User: The target is a nuclear transport factor 2 family protein from Candidatus Binatus sp.: MQDGHKNDSHQQDVQTITRLHNVWTTANRKGSIAMMREAFVGGDKFFGYNLNGWAYSGIEEWATLWKFLIGSKARVKLGDDEDVKIQIRGDTAWLTCAADFVISMEDGTAIPGSGRFRSTEIYVREDEHGNPNWKMWHSHFSWAAPKDQPRMGIDK

The starting design is a 76-residue minibinder: MSEEALARILRAFFRGAAEFYADPIRSGRLPRRSLESKVSAIVFGNPALARVIRGNPRHRRLFRRLLRRFIRRVFR

This is the structural model for those sequences.
């Protein structure tokens, strides 16, 4: 590894991964399938465990979430990312964070299923064509405990 | 949750399902009972919404009534 170039390349990779994370969260807020395809690896390479408890294999299955949102005219509001951590190991990286997930009707009527969630996002420096472009290859979402709930075994 | 708010939410889920299944419905590849099952799975795939529906007999009756009405409209 080159000392000075490693630091520059690392920071460029952090910026790229952060941008891709923001692209998918924006795609979610807007219901944009075109934007989601920019962040996630195409073809049958993507795999996701969604917050609804279902697994999705390949980008076309993954896109069904956005098709439903578009048809329902529901609005997703994702809060600011909390506890963002990015770890890069060569051509593989992972991003972890937490945020609030809120879903409502266009008129503001609350839809059940809001809460705090955590994400783990696996990025690989390889796109669906084999070129060395970062893409998200896997995501895992889970519901988080409420922030004010004491953690078992740690908070008394 | 009021029955009116639940009805609005359920109708939105039905619109989402109709959009997603439009082509199979139009081509006759998705029969009535299959659509009913798939729409039910979408609604009850939201655990919080499922609790709202299952936890109140009036909500269960409302869901069944609105689902039947939606299915009839699609297969008119």
């Amino acid at each position: 590894m080159q000392d000075g170039h490693k630091n520059d390349s690392h920071q460029q990779d952090v910026q790229t991964i952060t941008r891709l994370h923001n692209v998918w969260t924006t795609a979610n807020r807007k219901g944009s399938i075109a934007m989601m395809r920019e962040a996630f690896v195409g073809g049958d390479k993507f795999f996701g465990y969604n917050l609804n408890g279902w697994a999705y294999s390949g980008i076309e299955e993954w896109a069904t979430l956005w098709k439903f949102l578009i048809g329902s005219k529901a609005r997703v509001k994702l809060g600011d990312d909390e506890d963002v951590k990015i770890q890069i190991r060569g051509d593989t990286a992972w991003l972890t964070c937490a945020a609030d997930f809120v879903i409502s009707m266009e008129d503001g009527t609350a839809i059940p299923g809001s809460g705090r969630f955590r994400s783990t996002e696996i990025y690989v420096r390889e796109d669906e064509h084999g070129n060395p472009n970062w893409k998200m290859w896997h995501s895992h979402f889970s519901w988080a405990a409420p922030k004010d709930q004491p953690r078992m075994g740690i908070d008394k | 949750m009021s029955e009116e708010a639940l009805a609005r939410i359920l109708r939105a889920f039905f619109r989402g399902a109709a959009e997603f299944y439009a082509d199979p419905i139009r081509s006759g590849r998705l029969p009535r009972r299959s659509l009913e099952s798939k729409v039910s799975a979408i609604v009850f795939g939201n655990p919080a919404l499922a609790r709202v529906i299952r936890g109140n007999p009036r909500h269960r009756r409302l869901f069944r009534r609105l689902l039947r009405r939606f299915i009839r409209r699609v297969f008119r």

Where do they meet?

Reply: The binder's first helix lies across a helical stretch of the target, from Thr64 to Ser72, and a neighbouring patch formed by Met105, Asp107, Thr109 and Ile111. Its second helix reaches target Phe68, while binder Met1, Asn46, Ala48 and Leu49 gather around target Pro112 in a loop. Every structure and binding outcome here is computed, not measured.

User: Binder Ala12 rests on target Met105, and binder Arg15 grazes target Gly71, Ser72 and Met105. What does A12L/R15Q do?

Reply: Predicted affinity is lower, so the starting design remains the running best. The mutant has no reliable placement on the target. Leucine may be too bulky at position 12, but the two substitutions cannot be separated here.

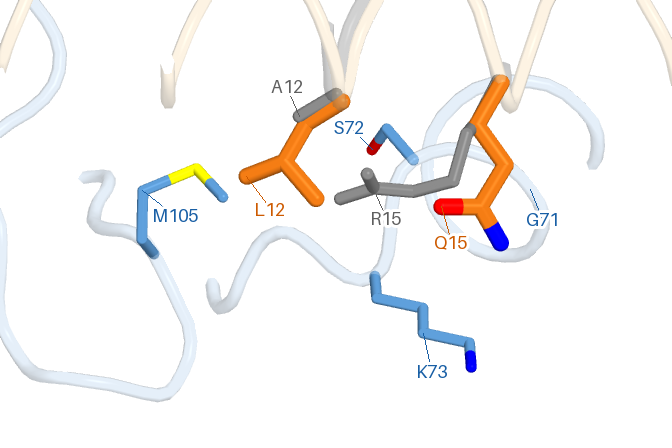
A12L/R15Q is laid onto the earlier pose, with old side chains gray, new ones orange, and target Gly71, Ser72, Lys73 and Met105 blue. Throughout, dashed lines are the polar contacts of just the one model drawn; the description keeps to bonds found in a majority of the models.

User: What about M1Q/N46E? Binder Met1 touches target Pro112, and binder Asn46 hydrogen-bonds to that proline's backbone.

Reply: The pair is predicted to be harmful and is dropped. No dependable binding arrangement emerges. Glutamate cannot donate a hydrogen bond as asparagine does, which may matter, though losing methionine could also contribute.

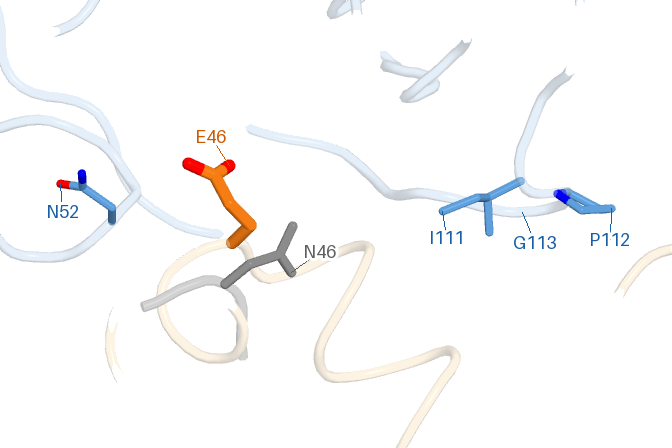
N46E is shown with target Asn52, Ile111, Pro112 and Gly113.

User: Binder Ala5 just brushes target Thr109, while binder Ile42 lies against target Phe68. How does A5D/I42N fare?

Reply: It is expected to enhance affinity and becomes the running best. Asp5 now sits against target Thr109, while Asn42 only skims Phe68. Aspartate may suit the polar threonine, but neither substitution can claim the gain alone.

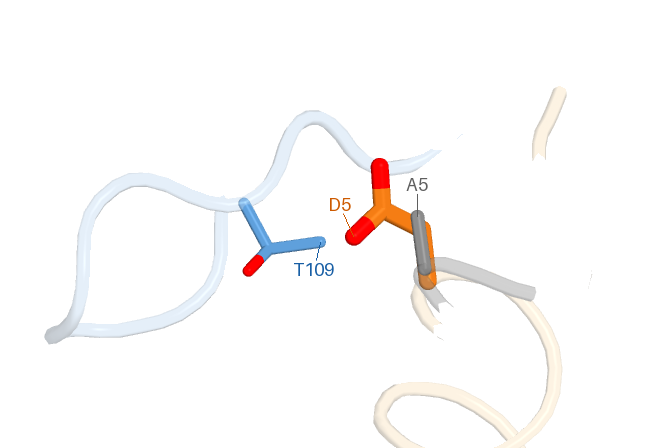
A5D is shown beside target Thr109.

User: And A17E/A48H? Binder Ala17 lightly touches target Phe68, and binder Ala48 rests on target Pro112.

Reply: Predicted affinity is much lower, and both alanines stay. The mutant cannot be placed with confidence. A charge beside an aromatic ring, a bulky histidine against the proline, or both may be responsible.

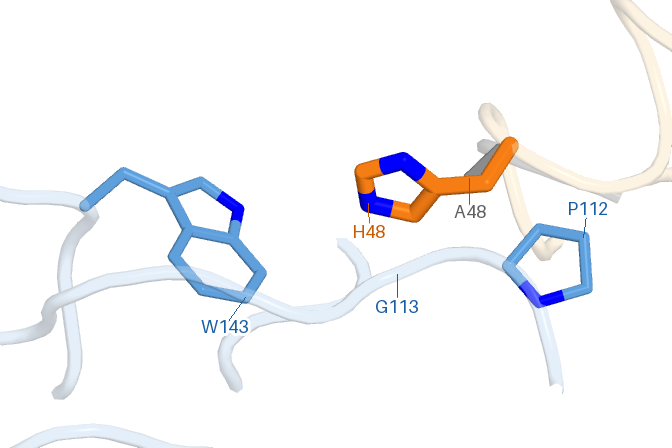
A48H is laid onto the earlier pose, with target Pro112, Gly113 and Trp143.

User: Binder Phe13 contacts target Phe68 and Ile111. What happens with F13L?

Reply: This substitution is predicted to be damaging, so Phe13 stays. The mutant's position on the target is uncertain. Leucine is still hydrophobic, which suggests that the ring's size and flat shape matter here.

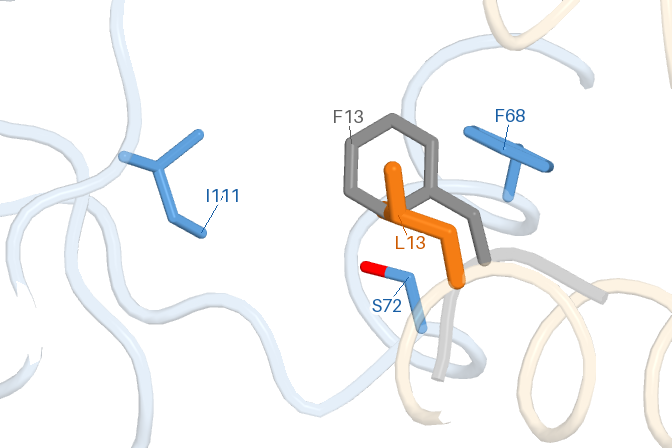
F13L is shown with target Phe68, Ser72 and Ile111.

User: What does N46Q do, given binder Asn46's hydrogen bond to the backbone of target Pro112?

Reply: It is expected to reduce affinity and is not kept. Gln46 loses that bond and only grazes target Asn52. Its extra methylene probably carries the amide past the position the bond requires.

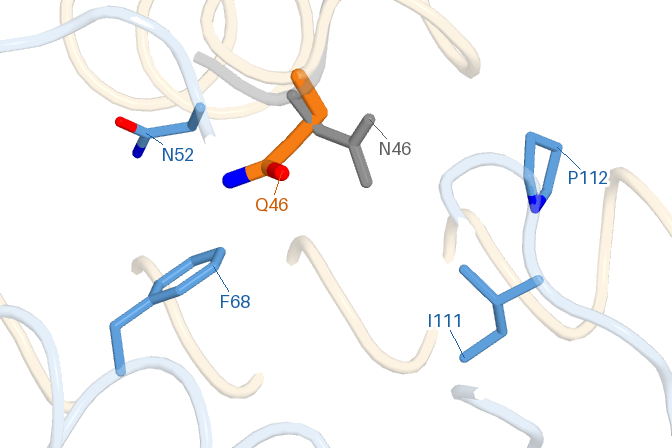
N46Q appears with target Asn52, Phe68, Ile111 and Pro112.

User: Binder Asp5 sits against target Thr109. What about D5Y?

Reply: The mutant is far inferior by the score, so Asp5 remains. No trustworthy complex is predicted. A large aromatic ring may fit poorly by this loop, or the negative charge may be useful.

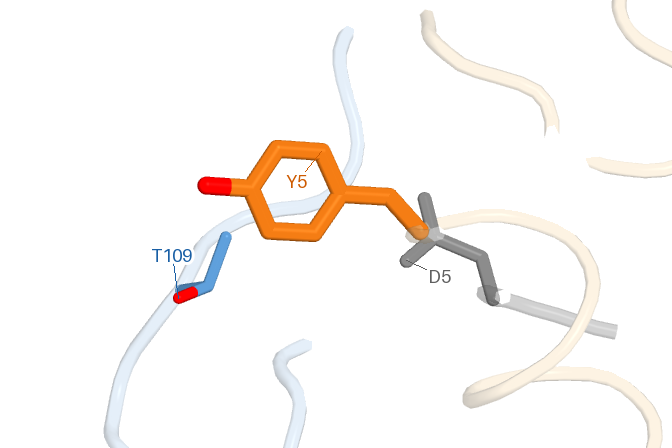
D5Y is shown beside target Thr109.

User: In the running best, binder Phe20 leans on target Thr64. How does F20L compare?

Reply: Predicted affinity is much higher, making this the new running best. Leu20 keeps the Thr64 contact and also reaches target Phe68. The smaller, branched side chain probably nests better against the target helix.

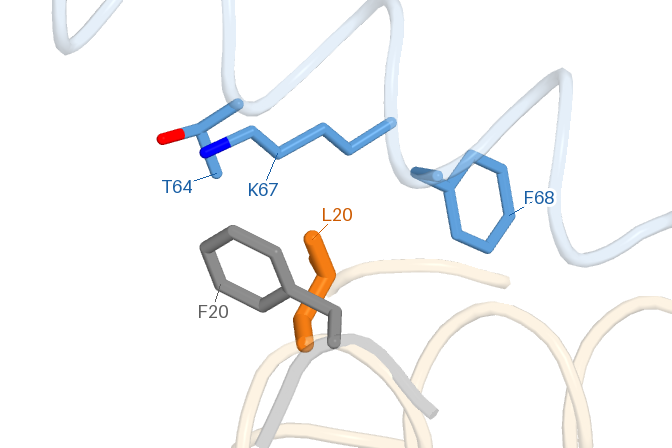
F20L is shown with target Thr64, Lys67 and Phe68.

User: Binder Arg15 only skims target Gly71. What does R15Q do alone?

Reply: It is predicted to be very harmful, and Arg15 stays. Gln15 still skims Gly71, but binder Ile9 loses target Met105, and binder Pro47 loses target Asn52. The local contact does not explain the drop; arginine may help position the binder indirectly.

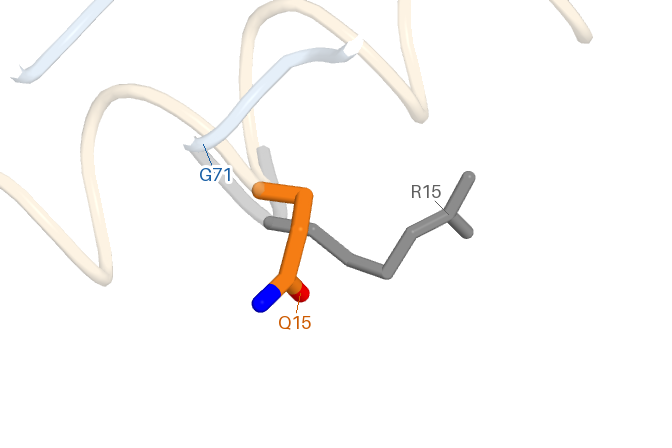
R15Q appears beside target Gly71.

User: Binder Ile9 touches target Met105, Thr109 and Ile111. What follows from I9V?

Reply: Predicted affinity is lower, so isoleucine is retained. Val9 holds only Ile111. Elsewhere, binder Glu19 gains target Gly71, and binder Val52 loses target Pro112. Valine seems too short to span the patch in this design.

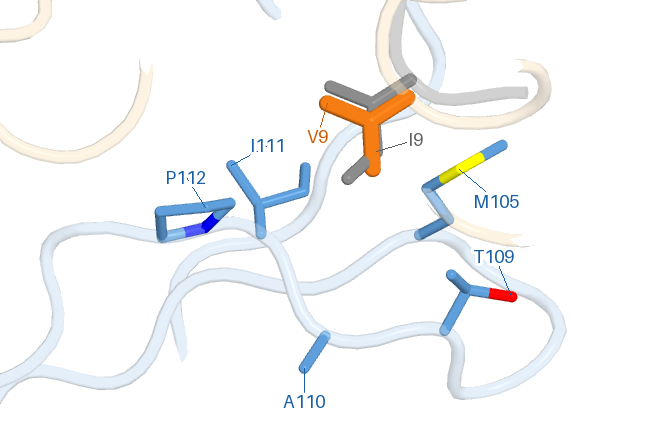
I9V is shown with target Met105, Thr109, Ala110, Ile111 and Pro112.

User: Binder Arg8 forms a salt bridge with target Asp107. What about R8K?

Reply: This substitution is predicted to be advantageous and joins the running best. Lys8 keeps the positive charge and the same salt bridge, so the contacts do not explain the gain.

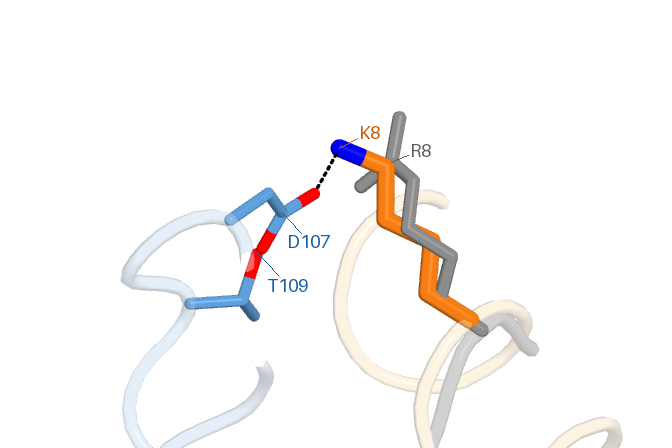
R8K is shown with target Asp107 and Thr109.

User: With Lys8 in place, binder Ile9 still touches target Met105, Thr109 and Ile111. How does I9V fare now?

Reply: It is predicted to be tolerated, with affinity essentially unchanged, and the running best keeps Ile9. This time Val9 holds Met105 as well as Ile111. That may explain the milder result, suggesting that the cost of shortening depends on the surrounding sequence.

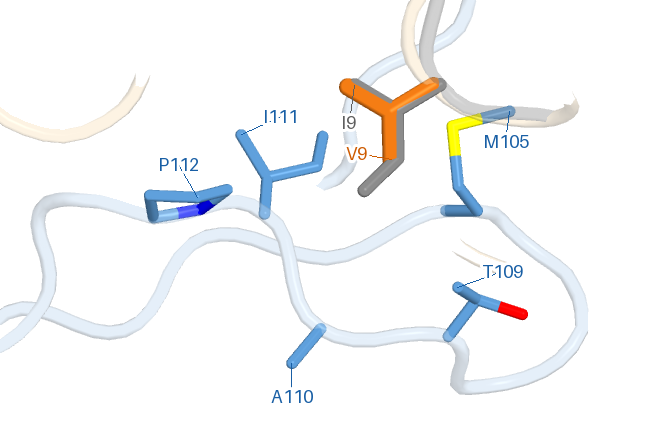
I9V appears with target Met105, Thr109, Ala110, Ile111 and Pro112.

User: And K8R/A48V? Binder Lys8 pairs with target Asp107, and binder Ala48 rests on target Pro112.

Reply: Together they are expected to reduce affinity sharply, and neither is kept. Both contacts persist, and binder Ala12 and Glu19 gain target Ser72 and Lys67, respectively. However, binder Ile9, Phe13 and Ala17 lose target Met105, Ile111 and Phe68, in that order. Restoring arginine undoes an earlier gain, and valine's bulk may also shift the binder.

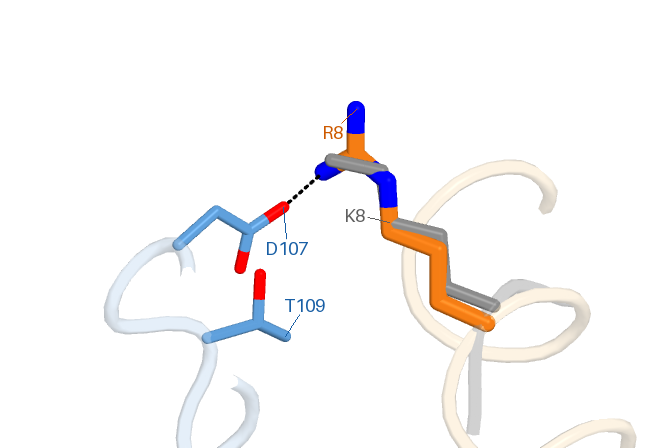
K8R is shown with target Asp107 and Thr109.

User: In the running best, binder Leu20 contacts target Thr64, and binder Asn42 contacts target Phe68. What does L20E/N42L do?

Reply: By the score it is far inferior, and it is set aside. Glu20 touches Thr64 and Phe68, while Leu42 has no consistent partner. Binder Glu19 gains target Lys67 and Gly71, but binder Ala17, Gly45 and Pro47 lose target Phe68, Trp54 and Asn52, respectively. A charge against Phe68 may be costly, though either substitution could be responsible.

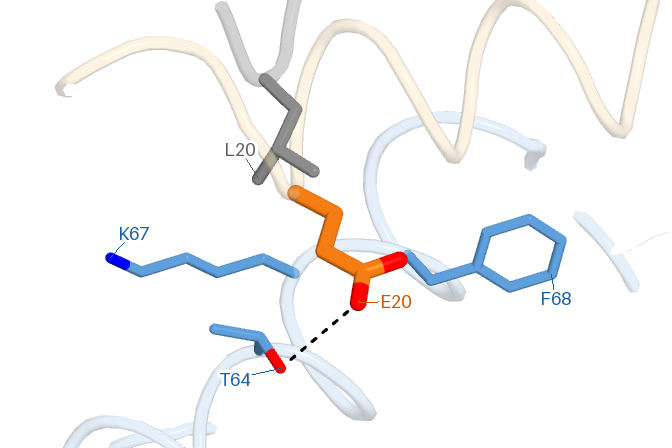
L20E appears with target Thr64, Lys67 and Phe68.

User: What about I9E, where binder Ile9 spans target Met105, Thr109 and Ile111?

Reply: It is predicted to be severely damaging, so Ile9 stays. The binder finds no convincing position, probably because burying a carboxylate against methionine and isoleucine strips away water without supplying a charged partner.

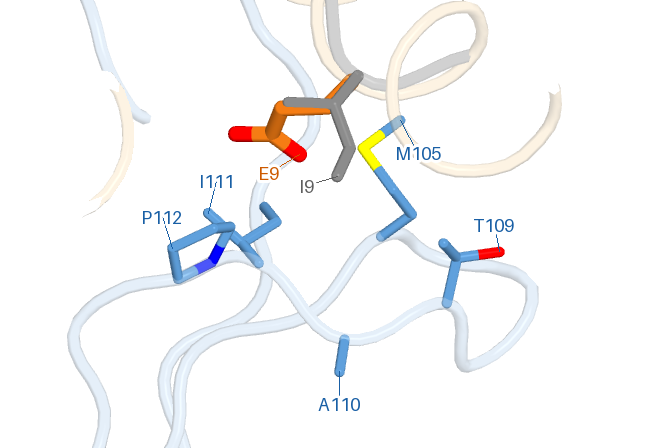
I9E is laid onto the earlier pose, with target Met105, Thr109, Ala110, Ile111 and Pro112.

User: I9H/E19S changes that same isoleucine along with binder Glu19, which brushes target Gly71. What is the result?

Reply: Predicted affinity is far lower, and the running best stands. His9 touches only target Ile111, while Ser19 hydrogen-bonds to the backbone of target Lys67. Binder Asp5, Phe13 and Ala17 lose target Thr109, Ile111 and Phe68, respectively. Polar histidine plausibly disrupts the hydrophobic patch, although its effect is not isolated.

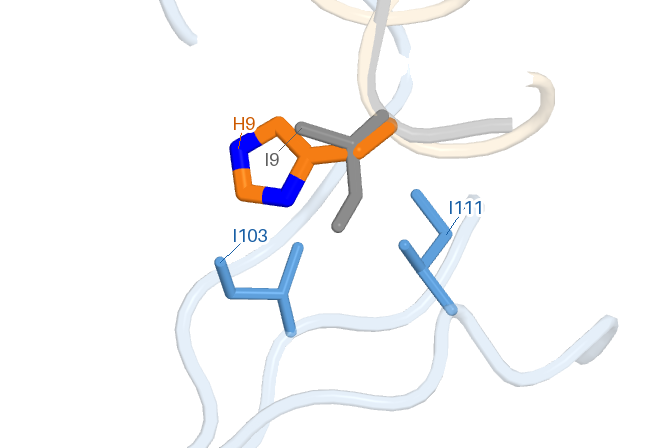
I9H is shown with target Ile103 and Ile111, with the old binder laid onto the new pose.

User: Binder Ala12 rests on target Met105. What does A12G do?

Reply: It is predicted to be helpful and is carried forward. The backbone of Gly12 hydrogen-bonds to target Ser72. Glycine usually destabilizes a helix, but removing the methyl group may allow a closer approach that outweighs this cost.

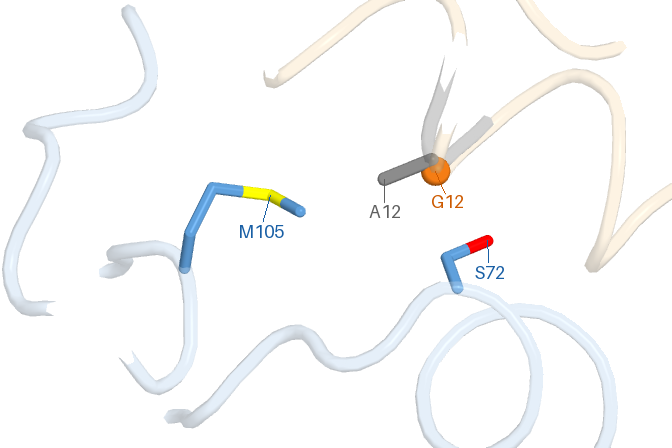
A12G is shown with target Ser72 and Met105.

User: Which design is best overall?

Reply: The best carries A5D/R8K/A12G/F20L/I42N: MSEEDLAKILRGFFRGAAELYADPIRSGRLPRRSLESKVSANVFGNPALARVIRGNPRHRRLFRRLLRRFIRRVFR

Its predicted affinity is much higher than the starting design's, and its interface is modelled with confidence.

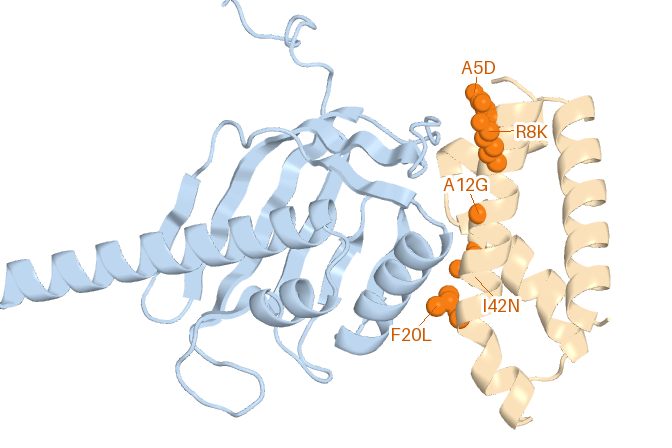
The whole final complex shows the target in pale blue and the binder in pale orange, with side chains that differ from the start as orange spheres.

User: What does this target want from a binder?

Reply: The predictions favor a closely fitted hydrophobic face on the binder's first helix: isoleucine at 9 against target Met105 and Ile111, phenylalanine at 13 against target Phe68 and Ile111, and leucine at 20 against target Thr64, Lys67 and Phe68. Valine at 9 is tolerated in only one of two backgrounds.

Around that face, they favor binder Asp5 by target Thr109, binder Lys8 paired with target Asp107, and binder Asn46 bonded to the backbone of target Pro112. Binder Arg15 is worth keeping despite its faint contact. Small residues appear to suit the close approaches, with glycine at 12 and, on evidence from paired substitutions only, alanine at 17 and 48.

The predictions argue against glutamate at 9, tyrosine at 5, leucine at 13 and a longer amide at 46. Less certainly, they discourage added bulk at 12 or 48 and negative charge facing target Phe68.